The target is a viral cathepsin from Papilionoidea: MATSASELKRPFYDVNDAEALFEKFVKDFNKSYKDDADREKHYQAFIKSLHTINELNSRGGSATYGINQFADYTEDEHICCCMNKRSKC

The starting nanobody, numbered sequentially along its chain: QVQLVESGGGLVQPGRSLRLSCAASGYAIHEYTTAWYRQAPGKQRELVASIRISGKTIYADSVKGRFTISRDNGKNTVYLQMNSLKPEDTAVYYCNVGRNDYWGQGTQVTVSS

Computed backbone of the complex, before any changes:
């Protein structure tokens, strides 16, 4: 008997799919980047976020983690976001 | 345990070439995106080149046409071939794996006449 109706979808993001996942993320969240290097820097941040999400979801807690608007944020951008100091970045 | 060792830097005259190496251990380089970054004194670390799992390469505008990133899976090593070097390429060069925040000691490249 299939039990899919109530199965909570805890995403697992295969990094081999990261390029396609990133393209969808960019479209879904209307991202724009300054140039190729900026896009690639954010792509690398996005990959790190995928690994973090997979790790957190593997721990089995009550929370479910997934790609959100901050998935491409670099360390510098997290600092600016957390401190509400975007004008200083 | 993941380790990255950068090498190949040095002092060279403008217009010359250098090849940097990033030797990896503890993982297979073809399973991850690898990038070269550089940091000049007083500046933020900037992306120079990246090679994705798919083999796709990406370059900063300032190095396009002069630098080539490549990998040798048999030696588990990523390379940065730097041609037509300019004084503004002077920096410490770091390789980085997109999976984590491991950064080596870096290798100094100095371009001066």
């Amino acid at each position: 008997m299939a039990t899919s109706a109530s199965e909570l979808k805890r995403p697992f993001y295969d990094v081999n799919d990261a390029e396609a996942l990133f393209e969808k993320f960019v479209k879904d969240f209307n991202k724009s980047y300054k140039d190729d290097a900026d896009r690639e820097k954010h792509y690398q941040a996005f990959i790190k976020s995928l690994h973090t999400i997979n790790e957190l979801n593997s721990r089995g807690g009550s929370a479910t983690y997934g790609i959100n608007q901050f998935a491409d944020y670099t360390e510098d951008e997290h600092i600016c976001c957390c401190m509400n100091k975007r004008s200083k970045c | 345990q993941v380790q990255l060792v950068e090498s190949g830097g040095g002092l060279v005259q403008p217009g010359r070439s250098l090849r940097l190496s990033c030797a990896a251990s503890g993982y297979a380089i073809h399973e991850y995106t690898t990038a070269w970054y550089r940091q000049a004194p007083g500046k933020q670390r900037e992306l120079v080149a990246s090679i994705r799992i798919s083999g796709k390469t990406i370059y900063a505008d300032s190095v396009k046409g002069r630098f080539t990133i490549s990998r040798d899976n048999g030696k588990n090593t990523v390379y940065l071939q730097m041609n037509s070097l300019k004084p503004e390429d002077t920096a410490v060069y770091y390789c980085n794996v997109g999976r984590n925040d491991y950064w080596g000691q870096g290798t100094q490249v100095t371009v001066s006449s």

All structures and binding changes here are computed predictions, unconfirmed by measurement.

## Step 1: positions 50 and 98

Is the predicted effect of the binder mutations S50H and G98F on affinity positive, negative, or null? Strongly negative. In the starting design, CDR2's Ser50 hydrogen-bonds to target Glu40 and Gln44, while CDR3's Gly98 grazes target Gln44, Ile47 and Lys48. The variant has no reliable pose, perhaps because the rings crowd this helix.

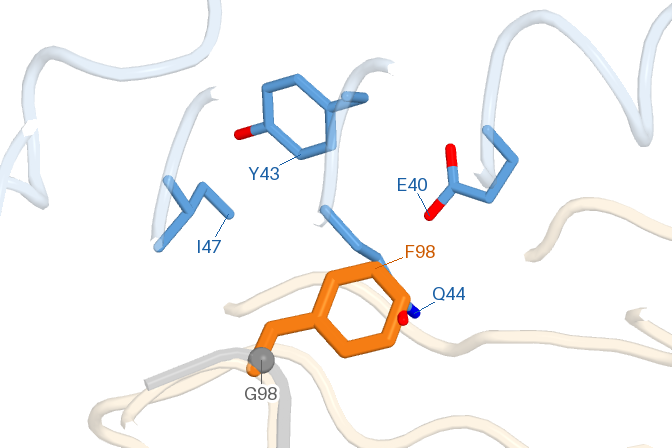
G98F overlaid on the earlier pose near target Gln44 and Ile47, with the old side chain gray, the new orange and target residues blue. These views use one predicted model apiece and draw its polar contacts as dashes; the description keeps to bonds found in a majority of the models.

## Step 2: positions 50, 58 and 98

Is the S50Y, I58K, G98W variant predicted to be the better binder? No, much worse. Two small residues again become bulky, and a charge replaces Ile58, which rests against target Asp36 and Glu40. No dependable complex emerges to separate their effects.

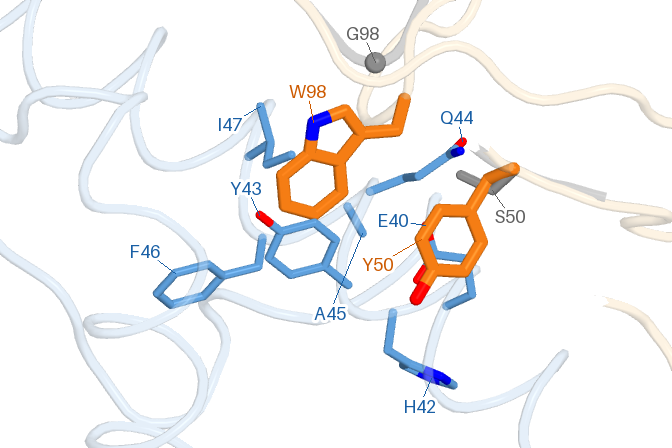
G98W and S50Y overlaid near target Glu40, Gln44 and Ile47.

## Step 3: position 99

Up, down, or flat: where does R99Y send predicted binding? Far down. Arg99 lies against target His51, and with tyrosine the pose becomes uncertain. A rigid ring may fit less easily than a flexible, positive chain.

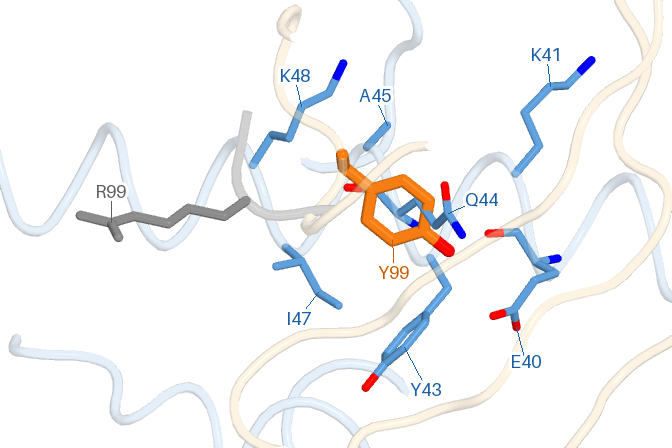
R99Y overlaid near target Gln44, Ile47 and Lys48.

## Step 4: position 52

Is R52Y positive, negative, or null for computed affinity? Strongly negative. Arg52 forms salt bridges with target Glu19 and Glu40 and leans on target Tyr43. Neutral tyrosine cannot make those bridges, which likely explains why no convincing pose remains.

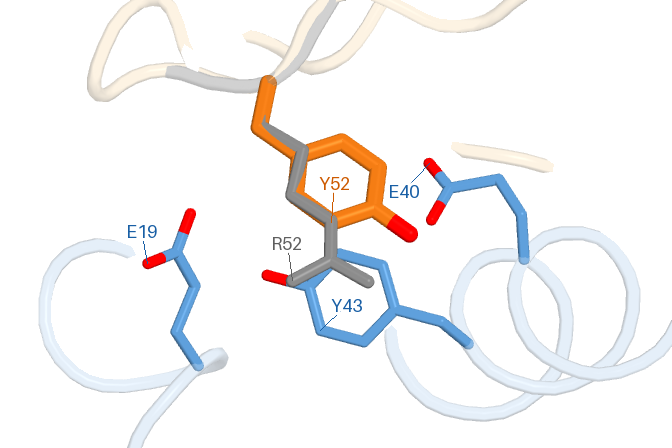
R52Y overlaid near target Glu19, Glu40 and Tyr43.

## Step 5: positions 50 and 58

Are S50I and I58L predicted to make a better binder? No, a far worse one, with no settled pose. Isoleucine lacks Ser50's hydrogen-bonding hydroxyl, and leucine reshapes the side chain facing target Asp36 and Glu40. Either could be responsible.

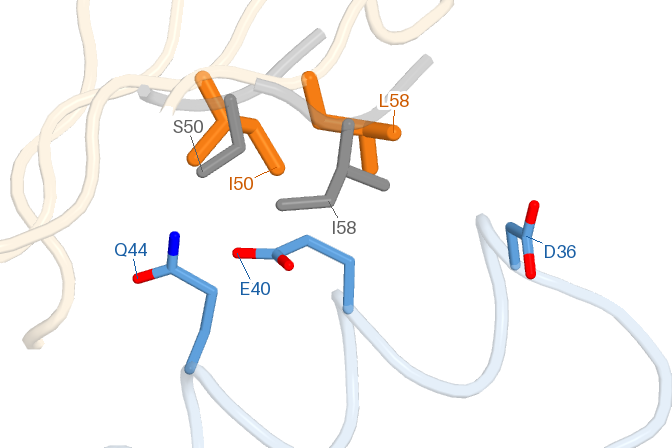
S50I and I58L beside target Asp36, Glu40 and Gln44.

## Step 6: position 50

Does S50N move modelled binding up, down, or not at all? Sharply down. Asparagine can hydrogen-bond too, yet it yields no reliable complex. Polarity alone seems insufficient beside target Glu40 and Gln44, where serine's short reach may matter.

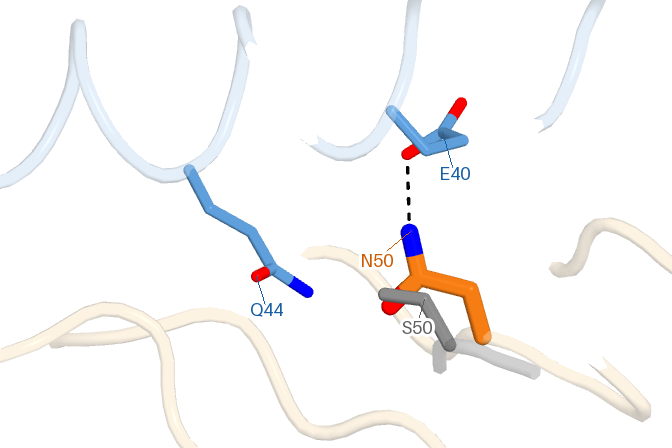
S50N beside target Glu40 and Gln44.

## Step 7: positions 33, 53 and 100

Is the expected effect of T33V, I53R and N100Y on affinity positive, negative, or null? Negative. Thr33 sits against target Gln44, Ile53 against target Val15, and Asn100 just reaches target Lys48. A charge beside hydrophobic valine may be unwelcome, but the pose is uncertain and no mutation is isolated.

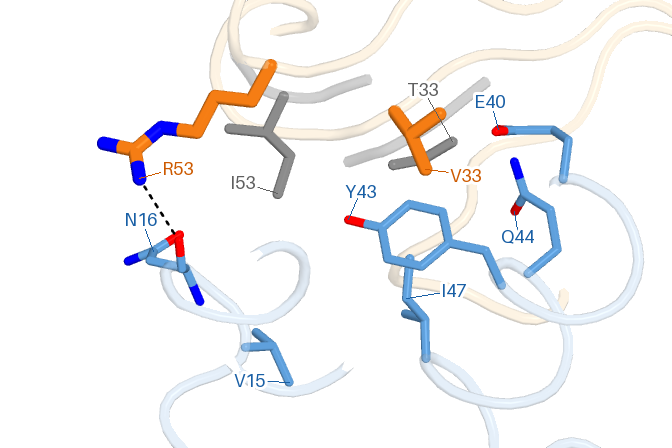
T33V and I53R near target Val15, Tyr43 and Gln44.

## Step 8: position 101

Is D101L predicted to bind better? No, much worse. Asp101 forms a salt bridge with target Lys48, and leucine leaves no trustworthy pose. That charge pair probably helps anchor CDR3.

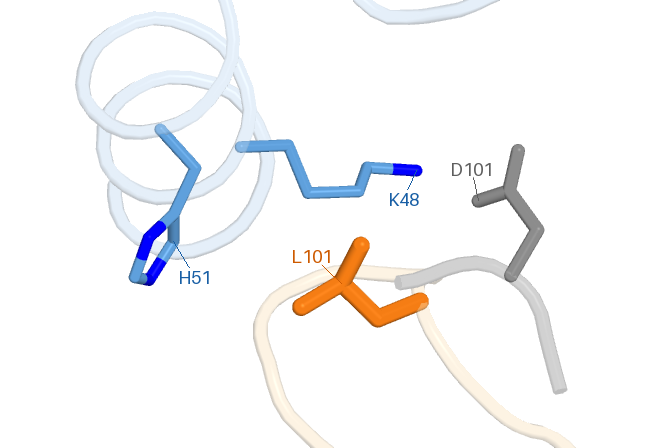
D101L overlaid near target Lys48 and His51.

## Step 9: positions 54 and 96

Up, down, or flat: how do S54Q and N96D affect predicted binding? Up, and both are carried forward. Gln54 only brushes target Glu19, giving up Ser54's hydrogen bond. Asp96 keeps Asn96's light touch on target Gln44 and also reaches target Lys48, which gains a hydrogen bond from the binder's Asn100 backbone. Better engagement of that lysine may outweigh the loss.

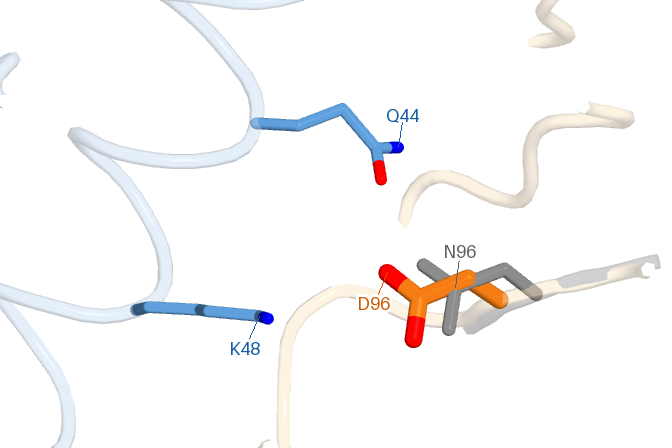
N96D beside target Gln44 and Lys48.

## Step 10: positions 35, 96 and 99

Are A35R, D96E and R99L positive, negative, or null for predicted affinity? Strongly negative against the best design so far. Ala35 and Asp96 both grow beside target Gln44, and position 99 loses its charge beside target His51. Crowding is plausible, but there is no firm pose to confirm it.

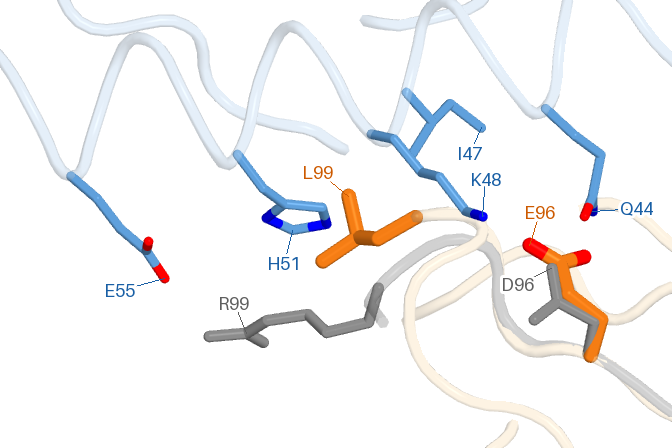
R99L and D96E overlaid near target Gln44, Lys48 and His51.

## Step 11: position 98

Is G98A predicted to be the better binder? Yes, and it joins the best design so far. Gly98 only skims the target helix, whereas Ala98 nestles against target Gln44 and Ile47. The methyl group probably fills a small gap and may also stiffen the loop.

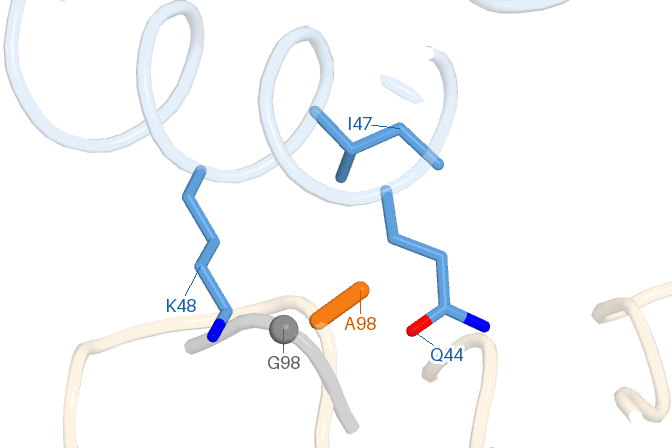
G98A beside target Gln44, Ile47 and Lys48.

## Step 12: position 50

Does S50G take computed binding up, down, or nowhere? Far down, with no dependable pose. Glycine removes the hydroxyl that serine offers target Glu40 and Gln44. Since asparagine also fares badly, this site seems to need both small size and hydrogen bonding.

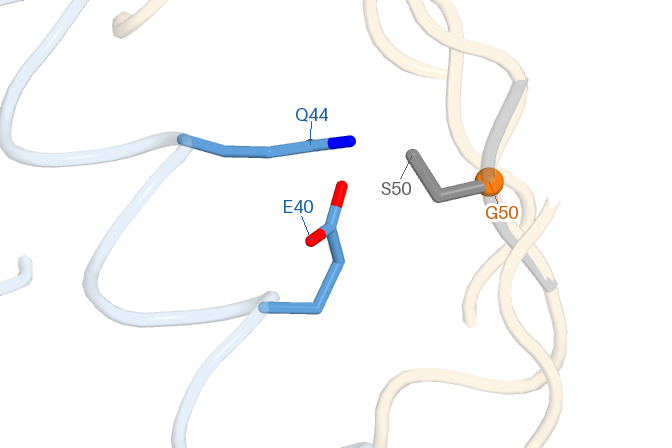
S50G overlaid near target Glu40 and Gln44.

## Step 13: position 52

Is the modelled effect of R52S on affinity positive, negative, or null? Strongly negative, and the pose becomes uncertain. Serine removes a like charge near target Arg39, but also the salt bridges to target Glu19 and Glu40. As with tyrosine, losing those bridges appears decisive.

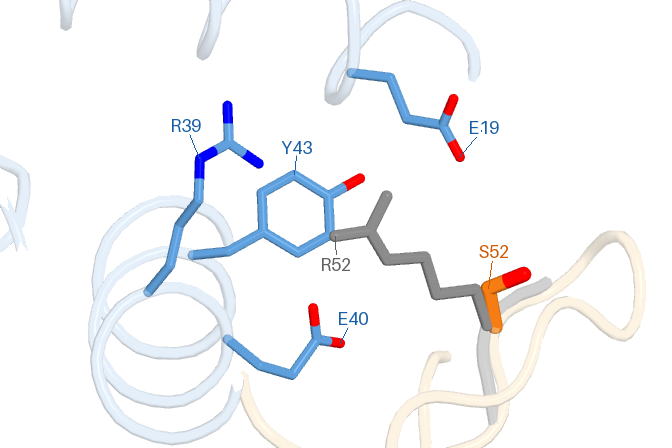
R52S overlaid near target Glu19, Arg39, Glu40 and Tyr43.

## Step 14: positions 32, 96 and 99

Is the Y32H, D96N, R99K variant predicted to bind better? Yes, and all three mutations are kept. His32 and Lys99 touch target His51 more lightly than Tyr32 and Arg99 do. The salt bridge that Asp96 by now makes with target Lys48 becomes a hydrogen bond from Asn96. These lighter contacts do not explain the gain.

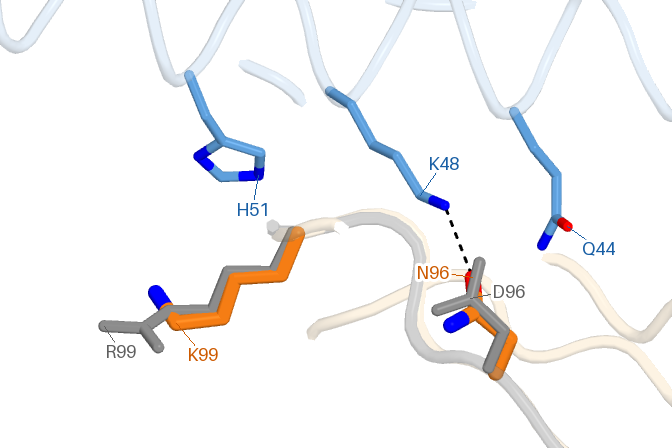
D96N and R99K near target Gln44, Lys48 and His51.

## Step 15: positions 32 and 99

Up, down, or flat: what do H32Y and K99Y do to expected binding? Steeply down. Both mutations replace light contacts with target His51, and no reliable complex forms. Tyr32 is tolerated in earlier designs, so step 3 makes Tyr99 the likelier cause.

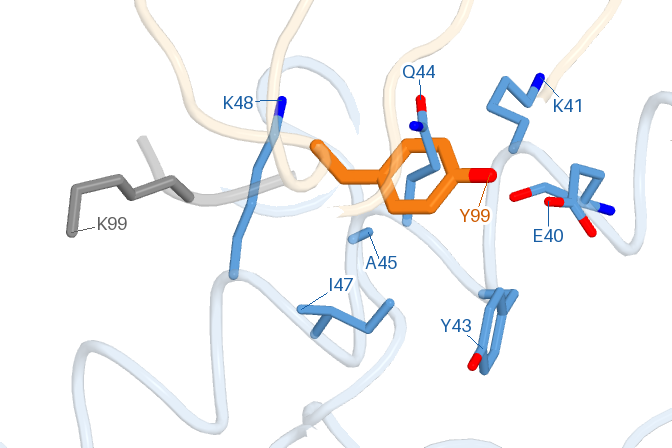
K99Y overlaid near target Gln44, Ile47 and Lys48.

## Step 16: positions 58 and 99

Are I58V and K99Y positive, negative, or null for computed affinity? Strongly negative, without a clear pose. Valine shortens the side chain resting on target Asp36 and Glu40, but Tyr99 may be enough to account for the drop.

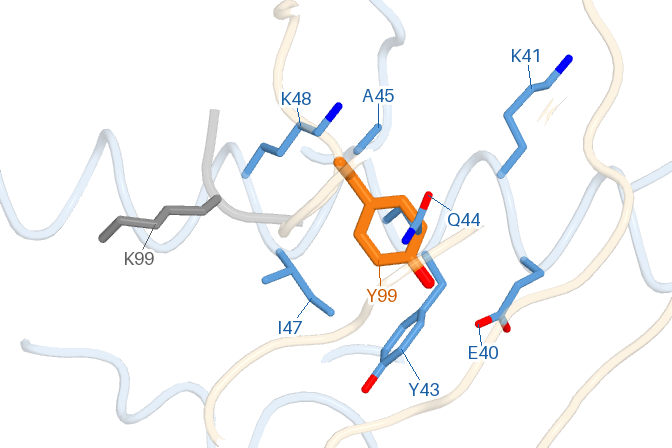
K99Y overlaid near target Tyr43, Gln44 and Lys48.

## Step 17: positions 31 and 54

Do E31L and Q54S give a better predicted binder? No, a much worse one. Neither Glu31 nor Leu31 touches the target steadily, and Ser54 grazes target Glu19 much as Gln54 does, though no longer target Asn16. Elsewhere, the binder's Thr33, Leu47 and Asn96 lose contacts with target Gln44, Lys41 and Lys48, respectively. The binder may shift as a whole, for reasons the local contacts leave unclear.

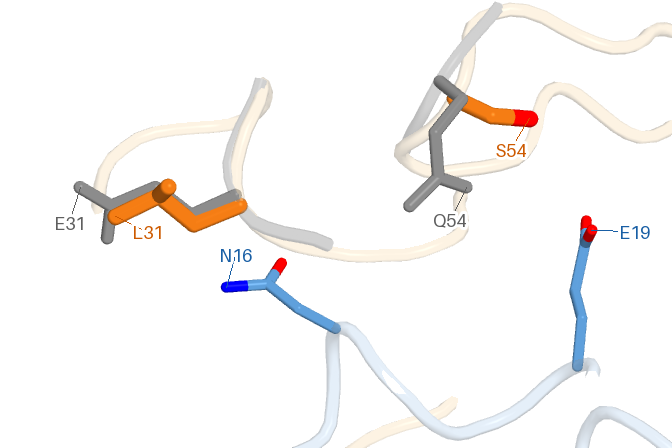
Q54S and E31L, with target Asn16 and Glu19.

## Step 18: positions 99 and 101

Do K99Y and D101E move predicted binding up, down, or neither? Far down. Glutamate keeps the charge with which Asp101 pairs with target Lys48, along with possible repulsion from target Glu75. The pose is unreliable, and Tyr99 again obscures the other mutation's effect.

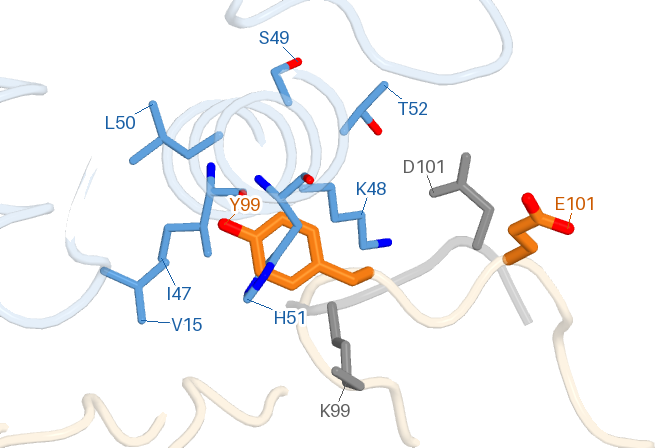
K99Y and D101E overlaid near target Lys48 and His51.

## Step 19: positions 34, 50 and 59

Is the predicted effect of T34A, S50G and Y59I on affinity positive, negative, or null? Strongly negative, with no settled complex. Thr34 and Tyr59 only brush target Gln44 and Asp36, respectively. Losing Ser50's hydrogen bond to target Glu40 is the likeliest cause, given step 12.

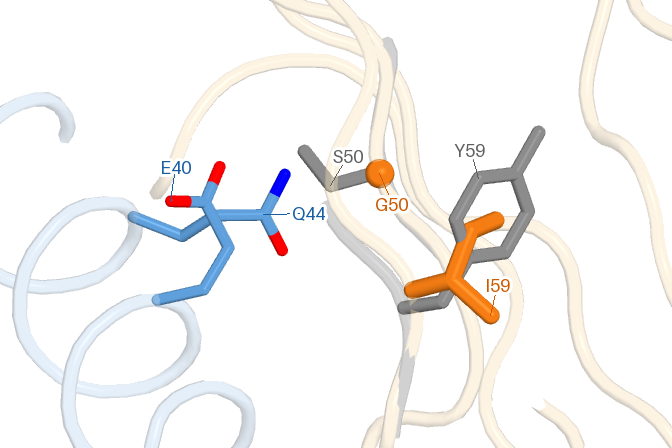
S50G and Y59I overlaid, with target Glu40 and Gln44.

## What does this target want from a binder?

The best design overall comes from step 14: QVQLVESGGGLVQPGRSLRLSCAASGYAIHEHTTAWYRQAPGKQRELVASIRIQGKTIYADSVKGRFTISRDNGKNTVYLQMNSLKPEDTAVYYCNVAKNDYWGQGTQVTVSS

It differs from the start by Y32H, S54Q, G98A and R99K and is predicted to bind far better, with moderate confidence in the interface.

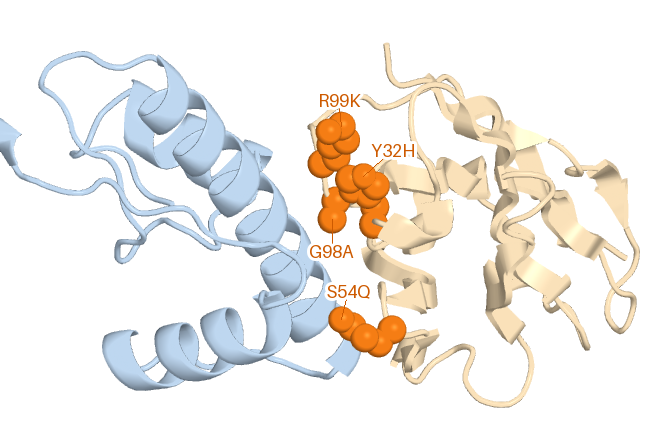
The final complex, with the target pale blue, the binder pale orange and side chains that differ from the start as orange spheres.

The predictions favor complementary charges: binder Arg52 for target Glu19 and Glu40, and binder Asp101 for target Lys48, which also hydrogen-bonds to binder Asn96. Against the target helix they favor small side chains, with Ser50's hydroxyl at target Glu40 and Ala98's methyl at target Gln44 and Ile47. Binder position 99 does best with a flexible, positive residue.

Supporting contacts, none tested alone, come from binder Thr33 and Tyr37 at target Gln44, binder Leu47 and Ile58 around target Glu40, and binder Lys64 paired with target Asp36.

The predictions argue against neutralizing binder positions 52 or 101, enlarging or removing Ser50's side chain, and placing tyrosine at 99. Large rings at 98 look doubtful too, though they appear only alongside changes at 50.